# Fitting a nanobody to L-ornithine N(alpha)-acyltransferase, one design at a time

The target is L-ornithine N(alpha)-acyltransferase, or possibly one domain of it: MHTSGQRVVLAKAESKKAELFVRVAQRSEEVIMAQQLRYRIFTEEFGANLHSPVPGLDCDSFDPFCDHLLVKDNISGQVVATTRLLADDKARLAGSFYSESEFDLSAIYQLPGRKLEIGRTCVHPAFRNGATLALLWSGIAKYVIDNEFDYLLGCGSISVIEGTAEAWSITRQLQERCLTAENARVIPKRTLPQPVGPAPSKAAVPPLIRAYMRLGAQIGGDPCWDPDFQCADLFILLHIDALAARYAKHFMKEPQA

The binder is a nanobody, and this is the starting design: QVQLQESGGGSVQAGGSLTLSCAASGYNYEILLSGWFRQAPGKENEGVAAINLLYDYITYADSVKGRFTISRDNAKDTVYLRMNSLKPEDTAIYYCASIVYLRRNNEISLYWGQGTQVTVSS

Folding the sequences together gives this model.
């Protein structure tokens, strides 16, 4: 037989408890598994030239200050999705939020309330489905509630390997609908070069950025240019009330249509 | 070790109503998010309604909005789907699913019920 998904009966028979679960990493081995997944996705899908001190791992000076959220397969023990969580008090110990390397965050620091930076979000290609996303966001939501955060922040990347026109088109499209108020605006430390030549047709918003926008996130201004990774990074801000309203939509999506 | 038990399925004429229940039981858990999914013959599984128990927010699929209501009874750890104005295209196996925090291991897992048949005759 050959039907994808093997009808609902097979999917239902596979679990009372699903194959995947989420938790914050409790052992260094689990953090290493997350760093291996990050390395694989960033190098294989984005062509990043990582300057990691350990071959085969994506790691940096922020990792020791983060909690690492993992989606794991119960059967294989494989980490199939991850994000890292940097609380504002831990960011102070690390010296800054990661996003400060790309943006002036002065306005963000003036916002009242607690801030959580999320980053290094990766999902294994075979597990890019509604259940994985719902688990990941449920883990983030539980973490947010337990620690009483008011804002999530982070960066979303747009490739500029083929020039900057597409990234600017996406940025302008998002600015029209989803720009932060002036008291929550950020300034990029490296301006993305303006495109030369004719404007492109409308470009599709990358899936990760689109997922944040569906959750009610806003972008904080113009992108920061990262010539080493050949990307344009958008600052993304999400007030927790918007998250509360929206993440259940990921749960309602079964494996992609 | 959480169990989800659906009940309330059956046969009904078009225009009728049914209420499905999903009772959770187990030890040392917290339900974060619950929902109802359905699968009609030859179709992929589709989300119907979900309730976010952390923030008390509710979401419906467009195809059931205004006809179906999801609700909860926290004292009984039970989630309900009240289905009004049923149509033949609502015929499916309905599954309860919950995202559950397990305090013993600090894990969050997805659990599924066994499913209950809903049949709507024209």

Both chains are numbered sequentially from the first residue shown. The site on the target has three parts: a helix running past Ala134, Ser138, Lys142 and Ile145, a second helix from Ile240 to Met252, and a strand at Leu20 to Arg23. It is largely greasy, with charges at Arg23 and Lys142. In the starting design, CDR2 lies over the two helices, while CDR3 reaches the first helix and pairs with the strand through its backbone.

All structures and outcomes here are computed, not measured: each effect comes from comparing how a structure prediction model scores the interfaces. Each design is compared with the parent, meaning the best design so far.

## 1. N52Q/Y57D/Y101F

Does the N52Q/Y57D/Y101F variant show enhanced affinity over the parent? No, its predicted affinity is diminished, and the starting design stays the parent. In CDR2, Asn52 hydrogen-bonds to the backbone of the target's Ala244 and touches Tyr247; Gln52 holds neither. Tyr57 rests on Ala244 and Ala245, but Asp57 only grazes Arg214 and Arg246. In CDR3, Phe101 keeps Tyr101's contact with Lys142. The likely cost is the lost CDR2 contact, though the three mutations can't be separated.

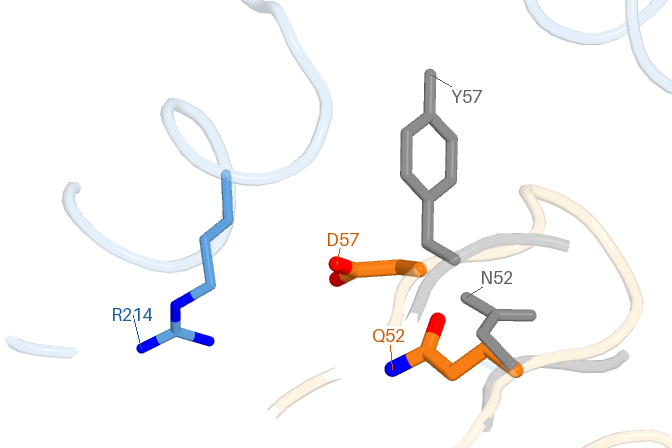
N52Q and Y57D near the target's Arg214, with old side chains gray, new ones orange and target residues blue; the old binder is laid onto the new pose. Here and below, any dashes link polar atoms that lie close in one sampled model; some don't hold up in repeat predictions, and the text doesn't count them.

## 2. Y57T/S109R

Is the Y57T/S109R variant a weaker or stronger partner for the target? Stronger, by prediction, and it becomes the new parent. Thr57 in CDR2 swaps Tyr57's packing on Ala244 and Ala245 for a side-chain hydrogen bond to Ala244's backbone. In CDR3, Ser109 makes only marginal contact, while Arg109 forms a salt bridge with Glu19 and lies against Phe21. Opposite charges meeting at Glu19 plausibly help, but the two mutations share the credit.

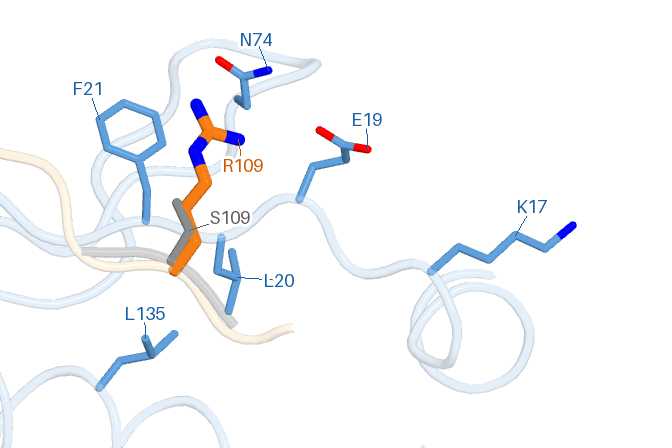
S109R beside the target's Lys17, Glu19, Leu20, Phe21, Asn74 and Leu135.

## 3. A50V/Y101F

True or false: A50V/Y101F strengthens binding to the target. False; predicted binding is essentially unchanged, and the parent stays. Ala50, in CDR2, touches Met252, and the larger Val50 adds Phe251. Phe101 sits on Lys142 just as Tyr101 does, so the hydroxyl seems dispensable in this pairing. The pose also shifts: Leu110 gains Leu135, while Thr59, Ile108 and Trp112 each lose a contact. Those small gains and losses may simply cancel.

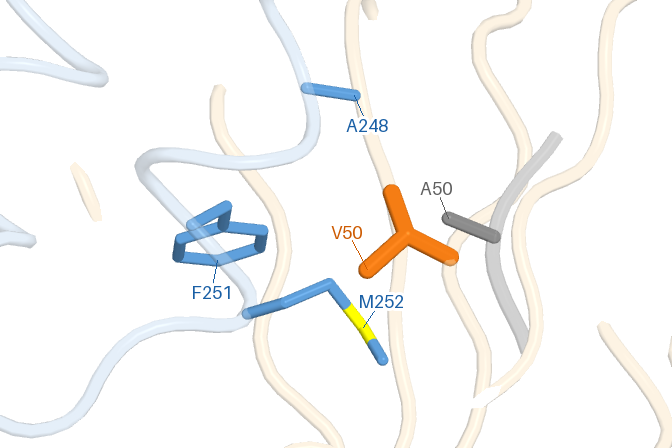
A50V against the target's Ala248, Phe251 and Met252.

## 4. E30Y/E107D/I108T

Is E30Y/E107D/I108T harmful or helpful to the complex with the target? Harmful, the model predicts, so the parent stays. Glu30 in CDR1 has a salt bridge with Lys142 that Tyr30 can't replace. In CDR3, Asp107 still touches Phe21 and Arg23 but loses Glu107's salt bridge with Arg23. Thr108 keeps the backbone pairing with Val22 yet drops Ser138 and Lys142. Giving up two charge pairs at once is a reasonable explanation, though no single mutation can be blamed.

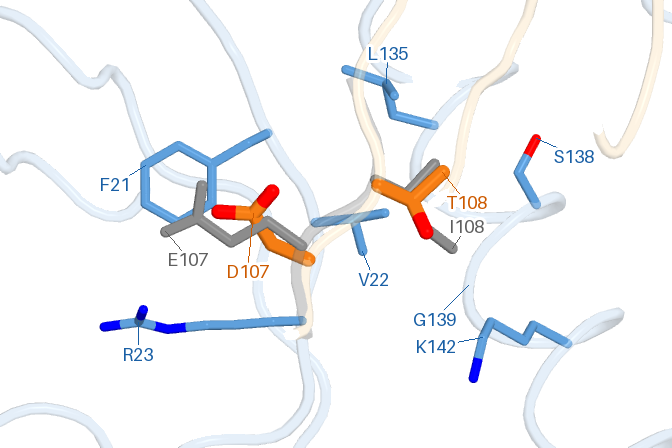
E107D and I108T near the target's Phe21, Val22, Arg23, Leu135, Ser138, Gly139 and Lys142.

## 5. I99M/R109M

Can you tell me, please, whether binding to the target gets worse or better with the I99M/R109M variant? Most likely neither, so the parent carries on. Both positions are in CDR3. Met99 keeps Ile99's contacts with Ala134, Ser138 and Phe251 and adds Leu135. Met109 loses Arg109's salt bridge but still lies on Glu19 and Phe21. Elsewhere, Glu30's salt bridge with Lys142 goes, and the backbone of Asn105 gains a hydrogen bond to Gln26. Greasy contact may be making up for the lost charge pairs.

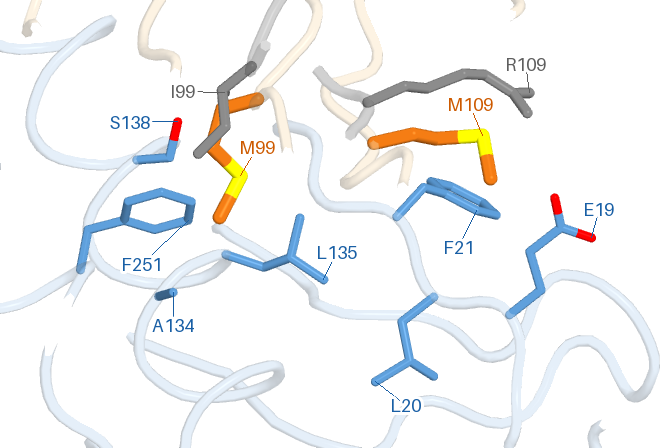
I99M and R109M with the target's Glu19, Leu20, Phe21, Ala134, Leu135, Ser138 and Phe251.

## 6. N52K/L54F/A97F

Describe the binding consequence of the N52K/L54F/A97F variant. None, as far as the prediction can tell, and the parent stays. Lys52 loses Asn52's hydrogen bond to Ala244 and its contact with Tyr247. Also in CDR2, Leu54 packs on Ile145, whereas Phe54 moves to Tyr247. In CDR3, residue 97 trades Phe251 for Ala131 as it grows from Ala to Phe. The binder settles into a different pose, so the new aromatic contacts may offset what Lys52 gives up.

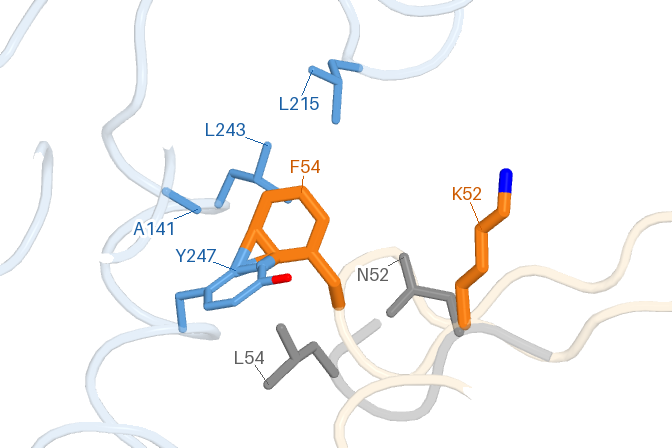
N52K and L54F near the target's Ala141, Leu215, Leu243 and Tyr247, with the old binder laid onto the new pose.

## 7. L32E/N105D

Does the L32E/N105D variant show enhanced affinity over the parent? No, predicted affinity is diminished, and the parent stays. In CDR1, Glu32 makes the same marginal contacts as Leu32, with Ser138, Lys142 and Tyr247. In CDR3, Asp105 stays near Arg23 and Gln26, as Asn105 does. New acids beside Lys142 and Arg23 might look attractive, but neither forms a salt bridge, and Glu30 loses the one it had with Lys142. The contacts don't clearly explain the drop.

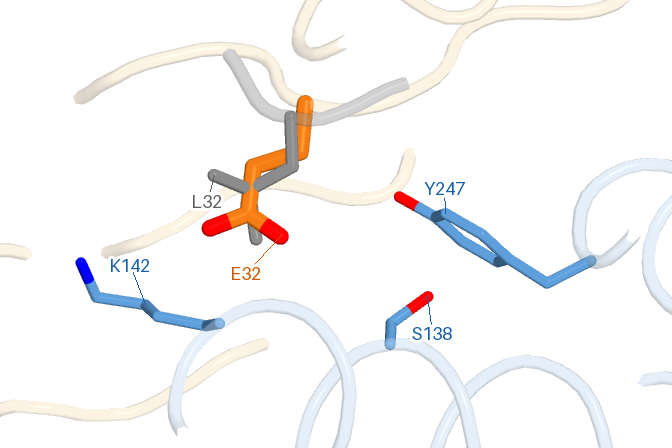
L32E beside the target's Ser138, Lys142 and Tyr247.

## 8. L33I/E107S/I108V

Is the L33I/E107S/I108V variant a weaker or stronger partner for the target? Much weaker, by prediction; the parent stays. Ile33 in CDR1 keeps all of Leu33's contacts with Tyr247, Ala248 and Phe251. The visible losses are mostly in CDR3: Ser107 has no charge to pair with Arg23, and Val108 keeps its backbone bond to Val22 but misses Ser138 and Lys142. A lost charge pair and a smaller greasy side chain probably both contribute.

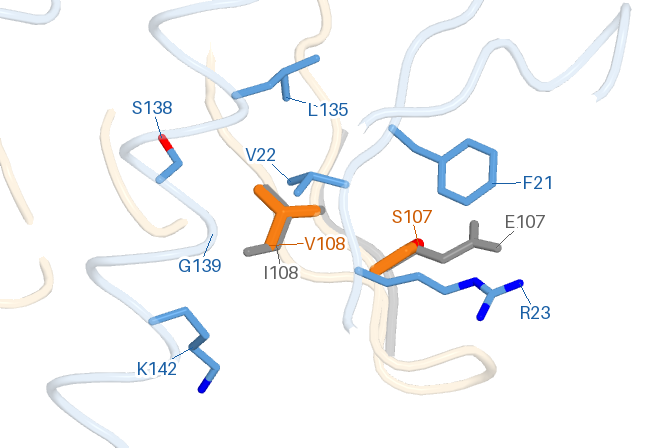
E107S and I108V near the target's Phe21, Val22, Arg23, Leu135, Ser138, Gly139 and Lys142.

## 9. S98L/I108Y/R109K

True or false: S98L/I108Y/R109K strengthens binding to the target. False; predicted binding gets far weaker, and the parent stays. All three positions are in CDR3. Leu98 loses Ser98's faint touch on Phe251. Tyr108 keeps the backbone pairing with Val22 and the contact with Lys142, swapping Ser138 for Gly139. Lys109 preserves both the salt bridge with Glu19 and the contact with Phe21. With so much retained, the contacts don't account for such a large drop.

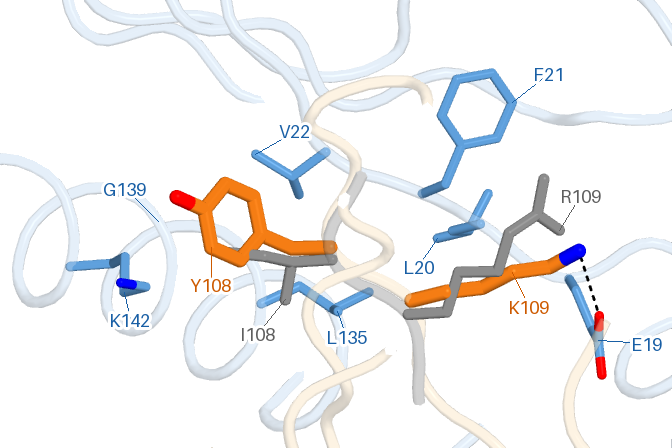
I108Y and R109K with the target's Glu19, Leu20, Phe21, Val22, Leu135, Gly139 and Lys142.

## 10. E107P/I108P

Is E107P/I108P harmful or helpful to the complex with the target? Very harmful, according to the model, and the parent stays. Pro107 still touches Phe21 but loses contact with Arg23, salt bridge included. Pro108 keeps the backbone bond to Val22 and the contact with Lys142, but not Ser138. The pose shifts, and Glu30's salt bridge with Lys142 disappears too. The loss of charge pairing is the likeliest visible cause, even though Leu110 gains a backbone bond to Leu20.

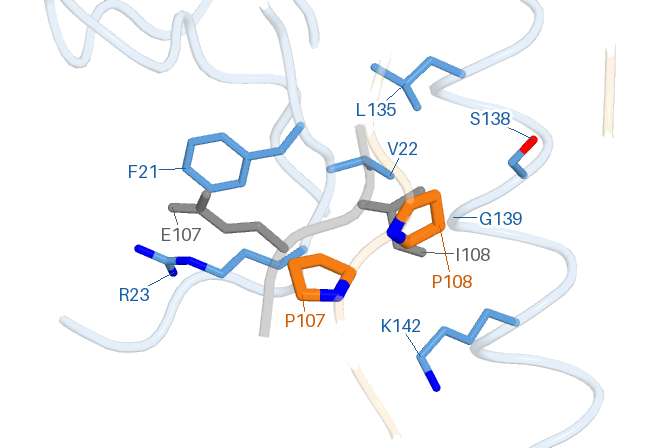
E107P and I108P near the target's Phe21, Val22, Arg23, Leu135, Ser138, Gly139 and Lys142.

## 11. Y55F/I99L/N106R

Can you tell me, please, whether binding to the target gets worse or better with the Y55F/I99L/N106R variant? Better, most likely, and it becomes the new parent. In CDR2, Tyr55 touches Ile145 and Ala244; Phe55 reaches those plus Ala141, Ile240, Leu243 and Tyr247. In CDR3, Leu99 keeps Ser138 and Phe251 but loses Ala134, and Arg106 remains as marginal as Asn106. An aromatic ring without a hydroxyl suits such greasy surroundings, though the three mutations arrive together.

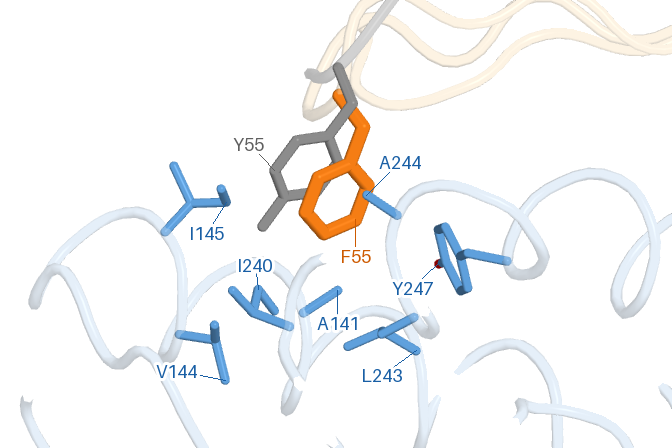
Y55F among the target's Ala141, Val144, Ile145, Ile240, Leu243, Ala244 and Tyr247.

## 12. N52S

Describe the binding consequence of the N52S variant. Improvement, by prediction, and this becomes the new parent. It is a lone mutation, so the effect belongs to it. In this parent, Asn52 packs on Tyr247 without the earlier hydrogen bond to Ala244. Ser52 only skims Tyr247 and Ala248, while neighboring Ala50 moves from Met252 to Ala248. Fewer contacts yet a better result suggests that a smaller side chain relieves crowding here.

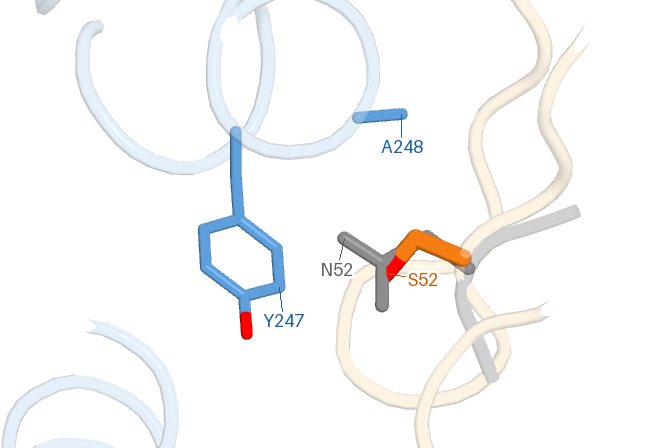
N52S beside the target's Tyr247 and Ala248.

## 13. F55L/Y101K

Does the F55L/Y101K variant show enhanced affinity over the parent? No, predicted affinity is diminished, and the parent stays. Leu55 keeps Ile145, Ala244 and Tyr247 but loses Phe55's contacts with Ala141, Ile240 and Leu243. Lys101 finds a salt bridge with Asp146, yet it also sits close to Lys142, which carries the same charge. Glu107's salt bridge with Arg23 is lost as well. Less greasy coverage and like-charge repulsion are both plausible causes.

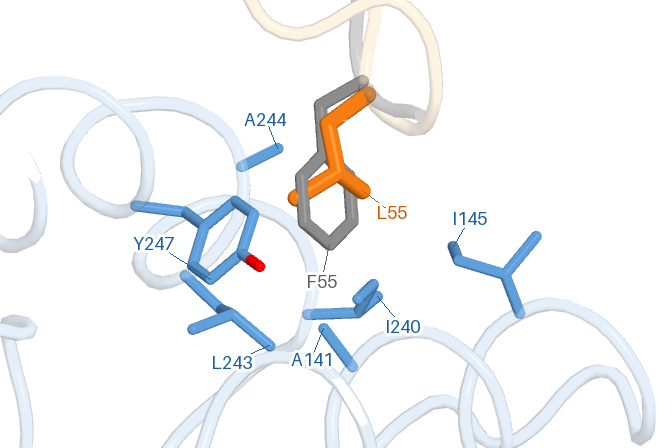
F55L among the target's Ala141, Ile145, Ile240, Leu243, Ala244 and Tyr247.

## 14. L53N/L99I/R109Y

Is the L53N/L99I/R109Y variant a weaker or stronger partner for the target? Apparently neither, by prediction, so the parent stays. Residue 53, in CDR2, has no steady contact as Leu or Asn. Ile99 keeps Phe251 but loses Ser138. Arg109 no longer bridges to Glu19 in this parent and simply rests on Phe21; Tyr109 does the same and adds Leu20. Tyr109's extra contact may balance the one lost at 99.

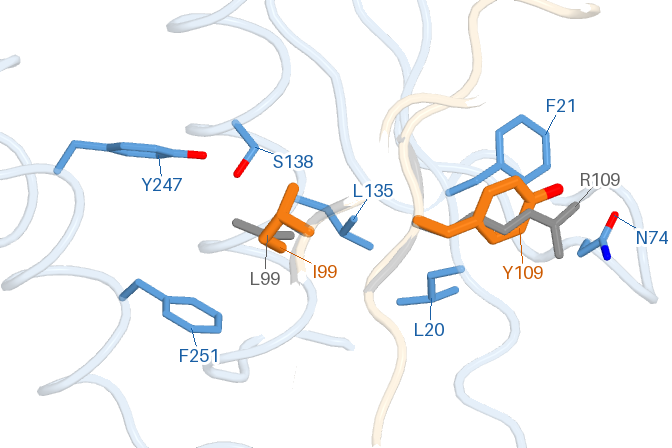
L99I and R109Y with the target's Leu20, Phe21, Asn74, Leu135, Ser138, Tyr247 and Phe251.

## The best design

The best design is the parent from the last comparison, carrying Y57T/S109R/Y55F/I99L/N106R/N52S. It is predicted to bind far better than the start, and its modelled interface is a confident one: QVQLQESGGGSVQAGGSLTLSCAASGYNYEILLSGWFRQAPGKENEGVAAISLLFDTITYADSVKGRFTISRDNAKDTVYLRMNSLKPEDTAIYYCASLVYLRRNREIRLYWGQGTQVTVSS

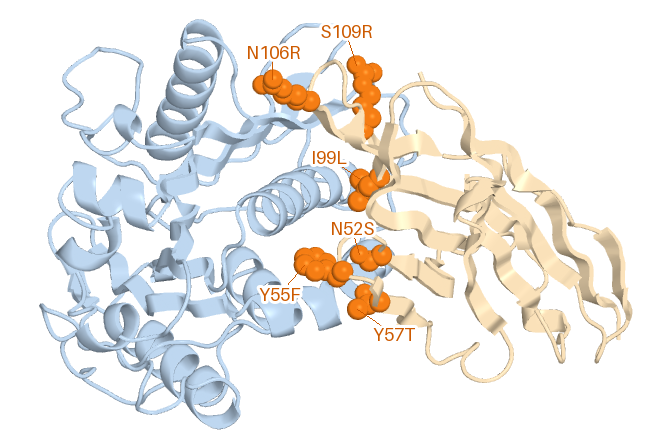
The whole final complex, target pale blue and binder pale orange, with the side chains that differ from the start as orange spheres.

## What this target wants from a binder

The predictions favor a greasy CDR2 set over the two helices. Position 55 looks best as Phe, which covers more of the surface from Ala141 to Tyr247 than Tyr or Leu does, though each comparison included other mutations. Leu33 and Leu54 add to the same greasy contact. Position 52 favors a small side chain, and Ser is the one choice tested alone. At 57, Thr can hydrogen-bond to Ala244's backbone; Asp appeared only in a weaker design.

In CDR3, the predictions favor keeping Glu107 opposite Arg23 and Ile108 beside Val22, Ser138 and Lys142. Every design that changed either one scored worse, but always with other mutations, so their separate shares are unknown. Position 99 accepts Ile, Leu or Met. Position 109 is forgiving: Met and Tyr in place of Arg left predictions level, so its salt bridge with Glu19 seems optional.

What to avoid, on this evidence, is proline at 107 and 108, an uncharged residue opposite Arg23, and a positive charge at 101, close to Lys142. New acids at 32 and 105 also deserve caution, since being near a positive residue brought no salt bridge.